The target is a DUF3037 domain-containing protein from Bacteroidota: MQERHLYEYATIRFVPKVEREEFINVGIVLFSKRCKYLKSLYTIDENKLKLFSSELDMNCLKEGLHVFDRICSGSKEGGMIASMDVPDRFRWLTAVKSSCIQVSRPHPGFSEDLDATLERLFKELVL

The binder we start from is a nanobody of 122 residues: QWQLVESGGGLVQAGGSLRLSCTASGFAVSNQNMGWYRQTAGNEREWVAFILTWGATVYADSVKGRFTISRDNAKNTVYLQMNSLKPEDTAVYYCATEGDDDDDDDDGALYWGQGTPVTVSS

Folding the sequences together gives this model.
């Protein structure tokens, strides 16, 4: 590799009740334009989530997170959005707002190993 | 058609400051991720700082707190303010941009200027 790769990441947030303006990080989505890289990593830790909010909607959370799998991989089950170019898919994902999922603004960085960076960001910001 | 012209390099004493400029033509600096790399003799170019289209900035650890990247959209120019310079900052500094993301030739996407040499003496 002649240089490290510019990336952008965002956190995937569980938002049990929008009016409270409270959230907890449950995942990371990582994007690199030059590498055509788009992957996410997330977890559903029921014990942590129950301590955070009694209004846990598990189905909303699971379905919201599965959208990230489909869009990141470009799966047929992700429909029209999953067929878009990688940068457009990332922009769509960072604009996601559902009843229980939000995404942070993107944050830039440089990496020699995007998979390792995704795992490190997940450990530091989610676990 | 895309061109980047760097200026502002020179000789400076350790602890001093320099401001590098990069003027773009053929595209608007507000529409591209813009940045700086540097290269010492016998080594690969290393990234220094980038500013993204929405204004977020990122810096290499070796320059955090000392260097500031900024842009002036009206002048179509990106700046690198280098403070508290050290002899190890001696390098040729290159302005860079990522290419158009809908171009099918994706591996050659970085565009570079000619570079501006910076020498920091002790």
């Amino acid at each position: 590799m002649q240089e490290r790769h510019l990336y952008e990441y965002a956190t995937i947030r569980f938002v049990p009740k929008v009016e409270r303006e409270e959230f907890i990080n449950v995942g990371i989505v990582l994007f690199s334009k030059r590498c055509k890289y788009l992957k996410s990593l997330y977890t559903i830790d029921e014990n942590k989530l129950k301590l955070f909010s009694s209004e846990l909607d598990m189905n909303c959370l699971k379905e919201g997170l599965h959208v990230f799998d489909r869009i990141c991989s470009g799966s047929k089950e992700g429909g029209m959005i999953a067929s878009m170019d990688v940068p457009d898919r990332f922009r769509w994902l960072t604009a996601v707002k559902s009843s229980c999922i939000q995404v942070s603004r993107p944050h830039p960085g440089f990496s020699e190993d995007l998979d390792a960076t995704l795992e490190r960001l997940f450990k530091e910001l989610v676990l | 058609q895309w061109q980047l012209v760097e200026s502002g390099g020179g000789l400076v004493q350790a602890g001093g400051s320099l401001r590098l400029s990069c003027t773009a033509s053929g595209f608007a600096v507000s529409n591209q991720n813009m940045g700086w790399y540097r290269q010492t003799a016998g080594n690969e170019r290393e990234w220094v700082a980038f500013i993204l289209t929405w204004g977020a900035t990122v810096y290499a650890d070796s320059v955090k707190g000392r260097f500031t990247i900024s842009r002036d959209n009206a002048k179509n120019t990106v700046y690198l303010q280098m403070n508290s310079l050290k002899p190890e900052d001696t390098a040729v500094y290159y302005c860079a941009t990522e290419g158009d993301d809908d171009d099918d030739d994706d591996d050659g996407a970085l565009y570079w200027g000619q570079g501006t040499p910076v020498t920091v003496s002790s």

Residues are numbered sequentially along each chain, without an antibody numbering scheme. Every structure and every effect on binding described here is predicted by computation, not measured.

The site has two parts. One is a largely nonpolar surface formed by the target's strand residues L6, P108 and F110, with E8 and P106 alongside. The nanobody covers it with N33 from CDR1, W47 from the framework, and F50, L52, W54, A56 and V58 from CDR2. The other is a positively charged stretch containing the target's K33, R34 and K36, which faces an acidic CDR3. Each round makes a change to the best design so far, which we will call the template.

We begin in CDR3 with D107→E, which is predicted to strengthen binding. The aspartate only grazes the target's R34, whereas glutamate, longer by a methylene group, forms a salt bridge with it. The extra reach probably brings the same charge to a more useful place. Nearby, the binder's G108 gains a backbone-to-backbone hydrogen bond with R34, and its E98 gains a backbone hydrogen bond to the target's K33. This variant becomes the template.

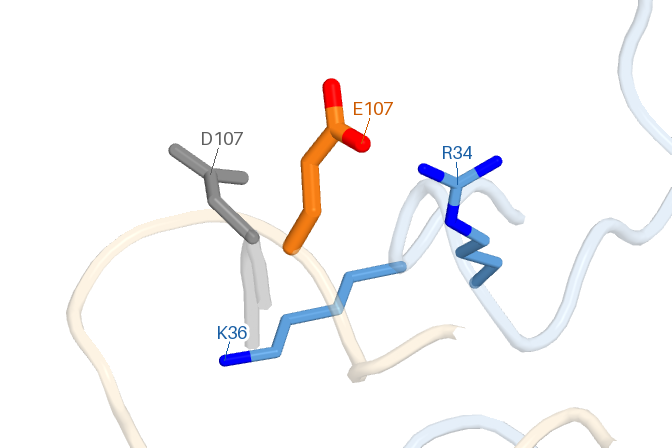
D107→E beside the target's R34 and K36, with the old binder laid onto the new pose, the old side chain in gray, the new one in orange and target residues in blue. Here and below, any dashes link polar atoms that lie close in one sampled model; a bond that most other predictions lack is treated as absent in the text.

Round two tries N33→R in CDR1, and the modelled interaction gets much weaker. In the template, this asparagine rests against the target's L6. With arginine, the nanobody cannot be placed reliably, so we have no new contacts to read. A long, charged side chain may simply be a poor fit beside that leucine. We keep N33.

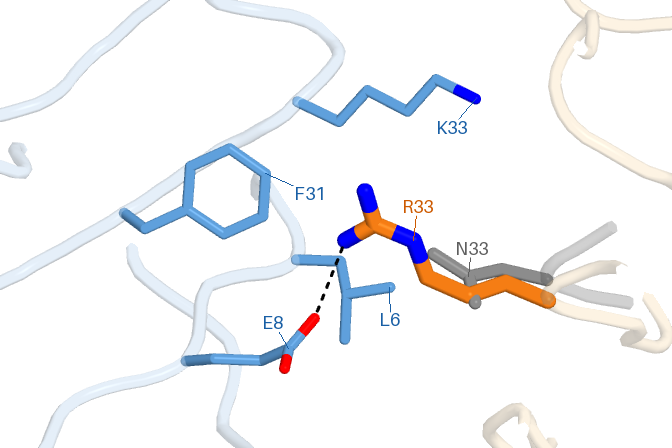
N33→R on the binder, with the target's L6, E8, F31 and K33.

Back in CDR3, E107→W comes out behind in the prediction. Tryptophan lies against the target's R34, C35 and K36, but gives up the salt bridge to R34. Elsewhere, the binder's E98 loses its hydrogen bond to the target's K33, and the binder's D102 ends up near a like charge, the target's D85. Broader contact apparently does not repay these costs, and glutamate stays.

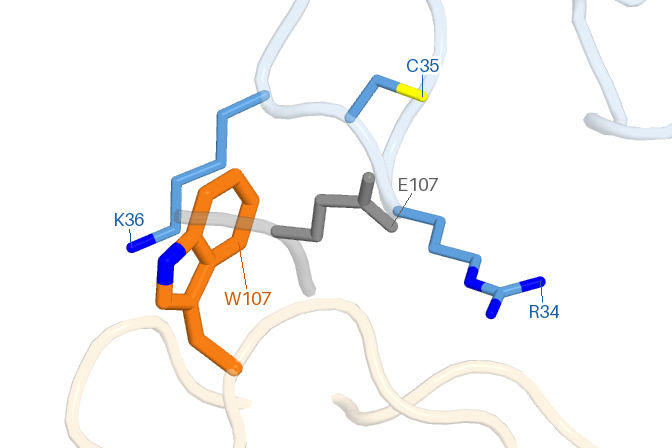
E107→W with the target's R34, C35 and K36, the old binder superimposed on the new pose.

Round four takes us to CDR2 with F50→W, and this variant is expected to be a far weaker binder. Phenylalanine sits against the target's L6 and F110, a natural match of nonpolar surfaces. Tryptophan is aromatic too, yet it yields no trustworthy arrangement of the complex. That suggests a space that cannot accommodate the larger ring system, and the template retains F50.

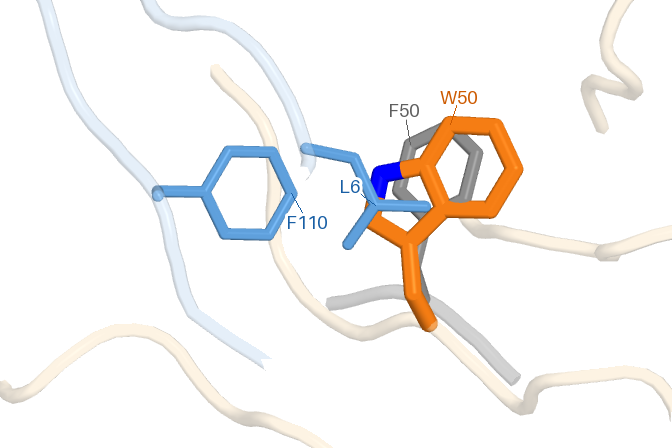
F50→W next to the target's L6 and F110.

Next comes G108→I in CDR3, a change predicted to be advantageous. Glycine hydrogen-bonds to the target's R34 through the backbone. Isoleucine preserves that bonding and adds a side chain that nestles against the target's K33, R34 and K36. Lysine and arginine have long hydrocarbon stems beneath their charges, and covering those stems plausibly accounts for the gain. The binder's E107 also settles against R34, although its E98 loses the hydrogen bond to K33. I108 joins E107 in the template.

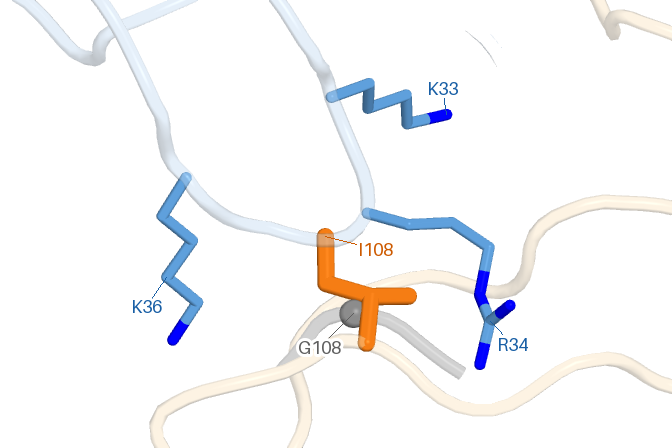
G108→I alongside the target's K33, R34 and K36.

In round six, D106→T is predicted to be tolerated, with essentially no difference either way. This CDR3 aspartate has a salt bridge to the target's K36 in the starting design, but in the current template it only brushes R34, C35 and K36. Threonine likewise skims R34 and C35, so there seems to be little at stake. The change is not carried forward.

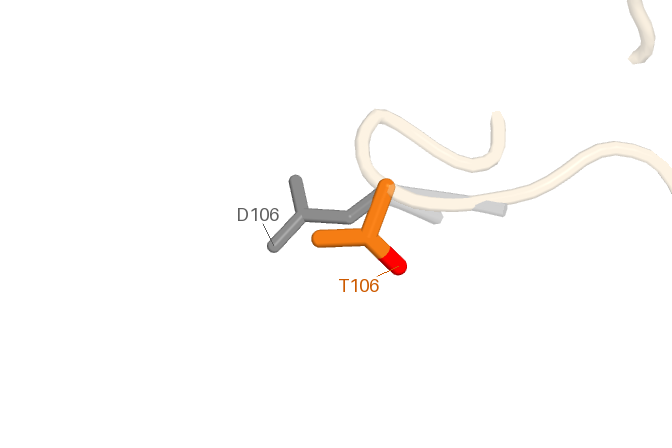
D106→T, with no target residue near enough to be drawn.

Further along CDR3, L110→Y is predicted to weaken binding severely. Leucine leans on the target's R34, and with tyrosine in its place no dependable binding pose emerges. Tyrosine often pairs well with arginine, but here its longer, rigid side chain may not fit where leucine does. L110 remains.

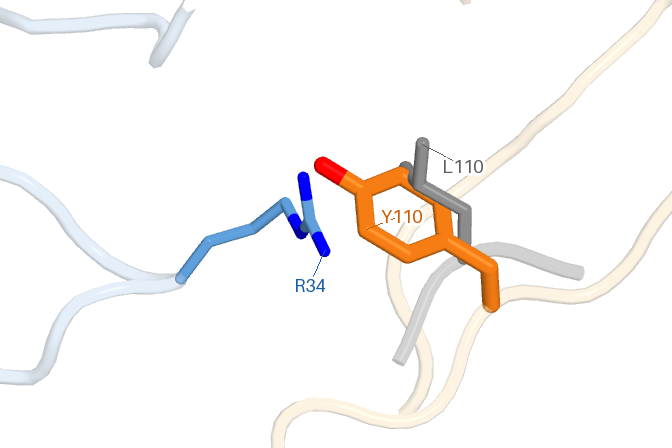
L110→Y near the target's R34, with the variant laid onto the template's pose.

Round eight makes the change D103→S, also in CDR3, and comes out level in the prediction. Aspartate and serine both make only glancing contact with the target's K36. This particular negative charge appears to contribute little, even in a loop facing a basic surface. The template stays as it is.

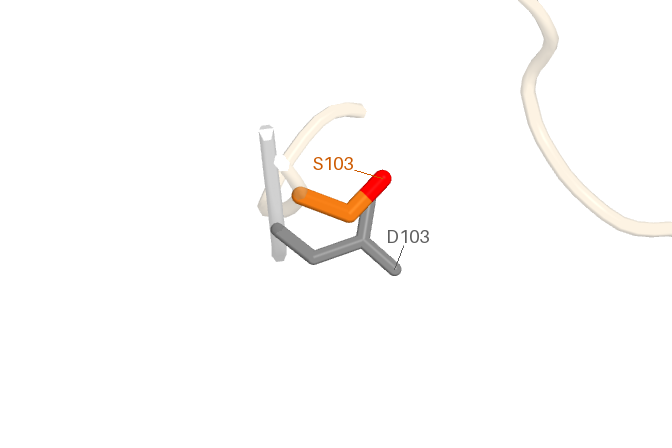
D103→S, with no target residue within drawing distance.

We return to CDR2 for F50→L, and the modelled interaction becomes far weaker. Leucine is still hydrophobic, but the variant has no convincing placement on the target. It may be unable to fill the space that phenylalanine occupies against the target's L6 and F110. With both a larger and a smaller replacement faring badly, shape seems to matter here, and we keep F50.

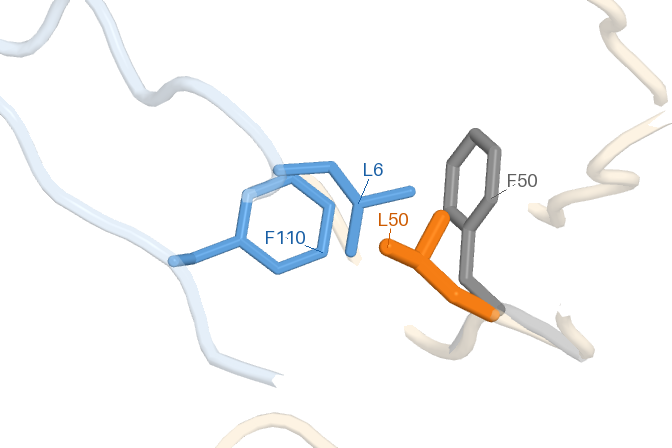
F50→L with the target's L6 and F110, the variant overlaid on the template's pose.

Round ten, Q32→W in CDR1, is predicted to be highly damaging. In the template, glutamine hydrogen-bonds to the target's K33. Tryptophan is much bulkier and has no side-chain oxygen to accept a bond from lysine. Either difference could matter, but the resulting complex is too uncertain to tell us which. Q32 is retained.

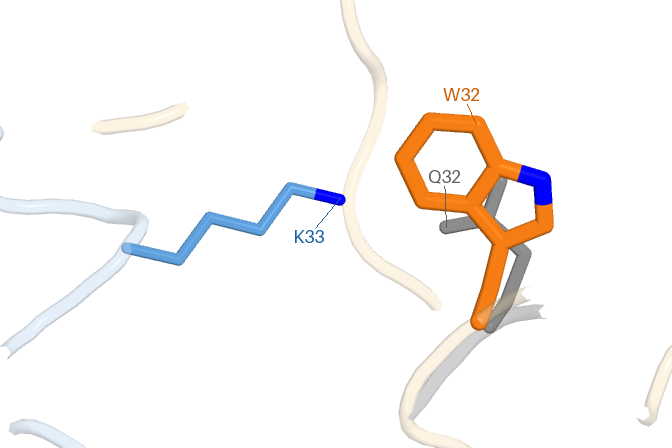
Q32→W by the target's K33, with the variant placed on the template's pose.

Now consider E107→D, which is expected to give a weaker binder. Glutamate lies along the target's R34 and forms a salt bridge with it, despite the like charge of the target's E3 nearby. Aspartate hardly reaches R34, and the binder's W54 also loses contact with the target's E8. This reverses our first round and suggests that length still matters with I108 present. The template keeps E107.

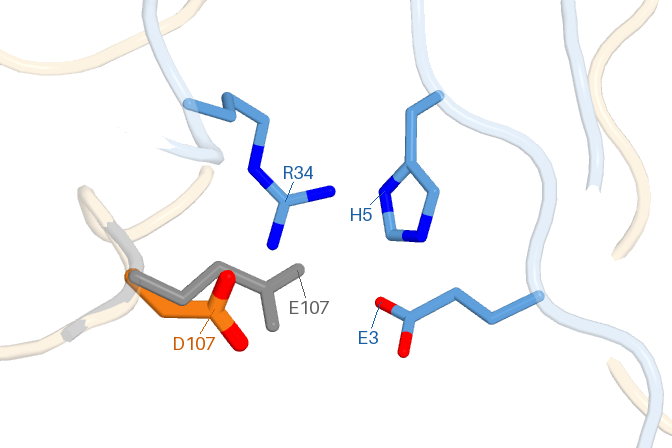
E107→D among the target's E3, H5 and R34.

At the same position, E107→R falls far behind in the prediction. It replaces the salt-bridge partner of the target's R34 with another positive charge, and no reliable pose is found. Repulsion is a reasonable inference, and it fits the series: a shorter acid or a neutral aromatic does worse than glutamate, and the opposite charge does much worse. Again glutamate stays.

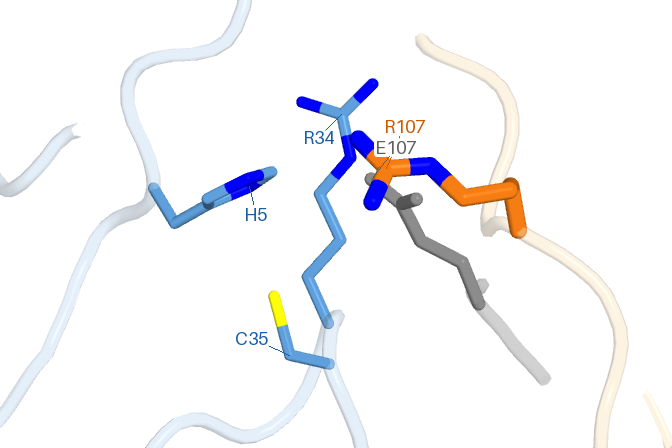
E107→R with the target's H5, R34 and C35.

Round thirteen puts L52→W into CDR2 and is predicted to weaken binding sharply. Leucine is tucked against the target's L6, E8 and P108. How the tryptophan variant would sit is unresolved, but so large a ring could crowd these strand residues and push the rest of CDR2 away. We stay with leucine.

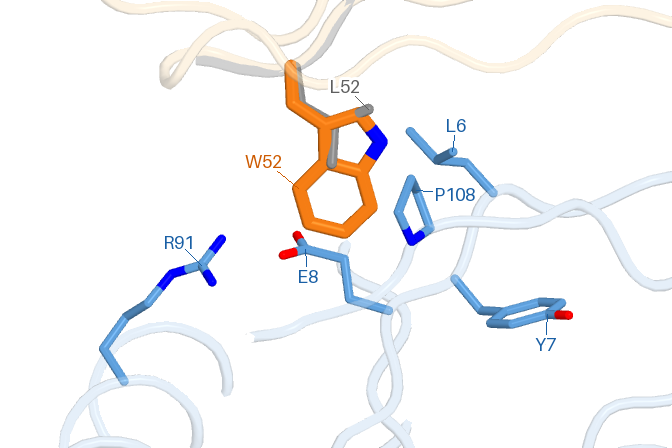
L52→W with the target's L6, Y7, E8, R91 and P108, the variant laid onto the template's pose.

With E98→R in CDR3, the nanobody is expected to be a much weaker binder. The glutamate rests against the target's R34, while the arginine variant has no well-defined position on the target. Although E98 forms no salt bridge in the template, a bulkier, positive side chain is probably unwelcome beside R34. E98 is kept.

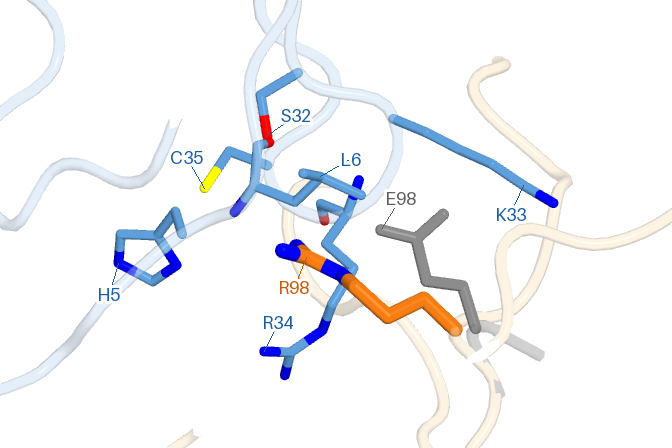
E98→R near the target's H5, L6 and S32 through C35, with the variant superimposed on the template's pose.

Round fifteen tries T53→D in CDR2, and it comes out ahead in the prediction. Threonine has no consistent contact with the target, and aspartate just reaches R91, on a target helix. Attraction between opposite charges may help, but so marginal a contact does not really explain the gain. D53 goes into the template.

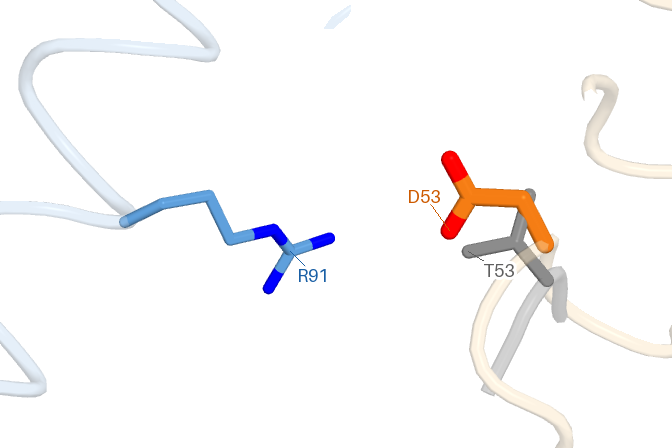
T53→D beside the target's R91.

The best design overall therefore carries T53→D + D107→E + G108→I. It is predicted to bind far better than the starting nanobody, with moderate confidence in the modelled interface.

Its sequence is: QWQLVESGGGLVQAGGSLRLSCTASGFAVSNQNMGWYRQTAGNEREWVAFILDWGATVYADSVKGRFTISRDNAKNTVYLQMNSLKPEDTAVYYCATEGDDDDDDDEIALYWGQGTPVTVSS

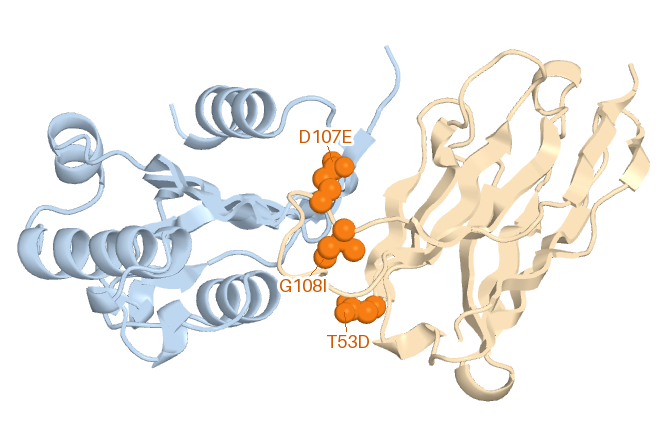
The whole final complex, with the target in pale blue, the binder in pale orange and the side chains that differ from the start as orange spheres.

So what does this target want from a binder? Over its L6, P108 and F110, the predictions favor closely fitted nonpolar side chains: phenylalanine at binder position 50 and leucine at 52. The binder's W47, W54, A56 and V58 complete that surface, with W54 also hydrogen-bonding to the target's E8, though none of these is varied here. In CDR1, the polar Q32 and N33 are preferred to the bulkier replacements tried.

Around the target's K33, R34 and K36, the predictions favor negative charge combined with nonpolar contact. That means a glutamate at binder position 107 to reach R34, an isoleucine at 108 that adds packing while keeping the backbone hydrogen bonds, and E98 and L110 left in place. Aspartate at 53 is also favored, for less certain reasons, while the acids at 103 and 106 each appear dispensable.

The things to avoid in the binder, on these predictions, are arginine at 33, 98 or 107, tryptophan at 32, 50, 52 or 107, tyrosine at 110, and shortening F50 to leucine or E107 to aspartate.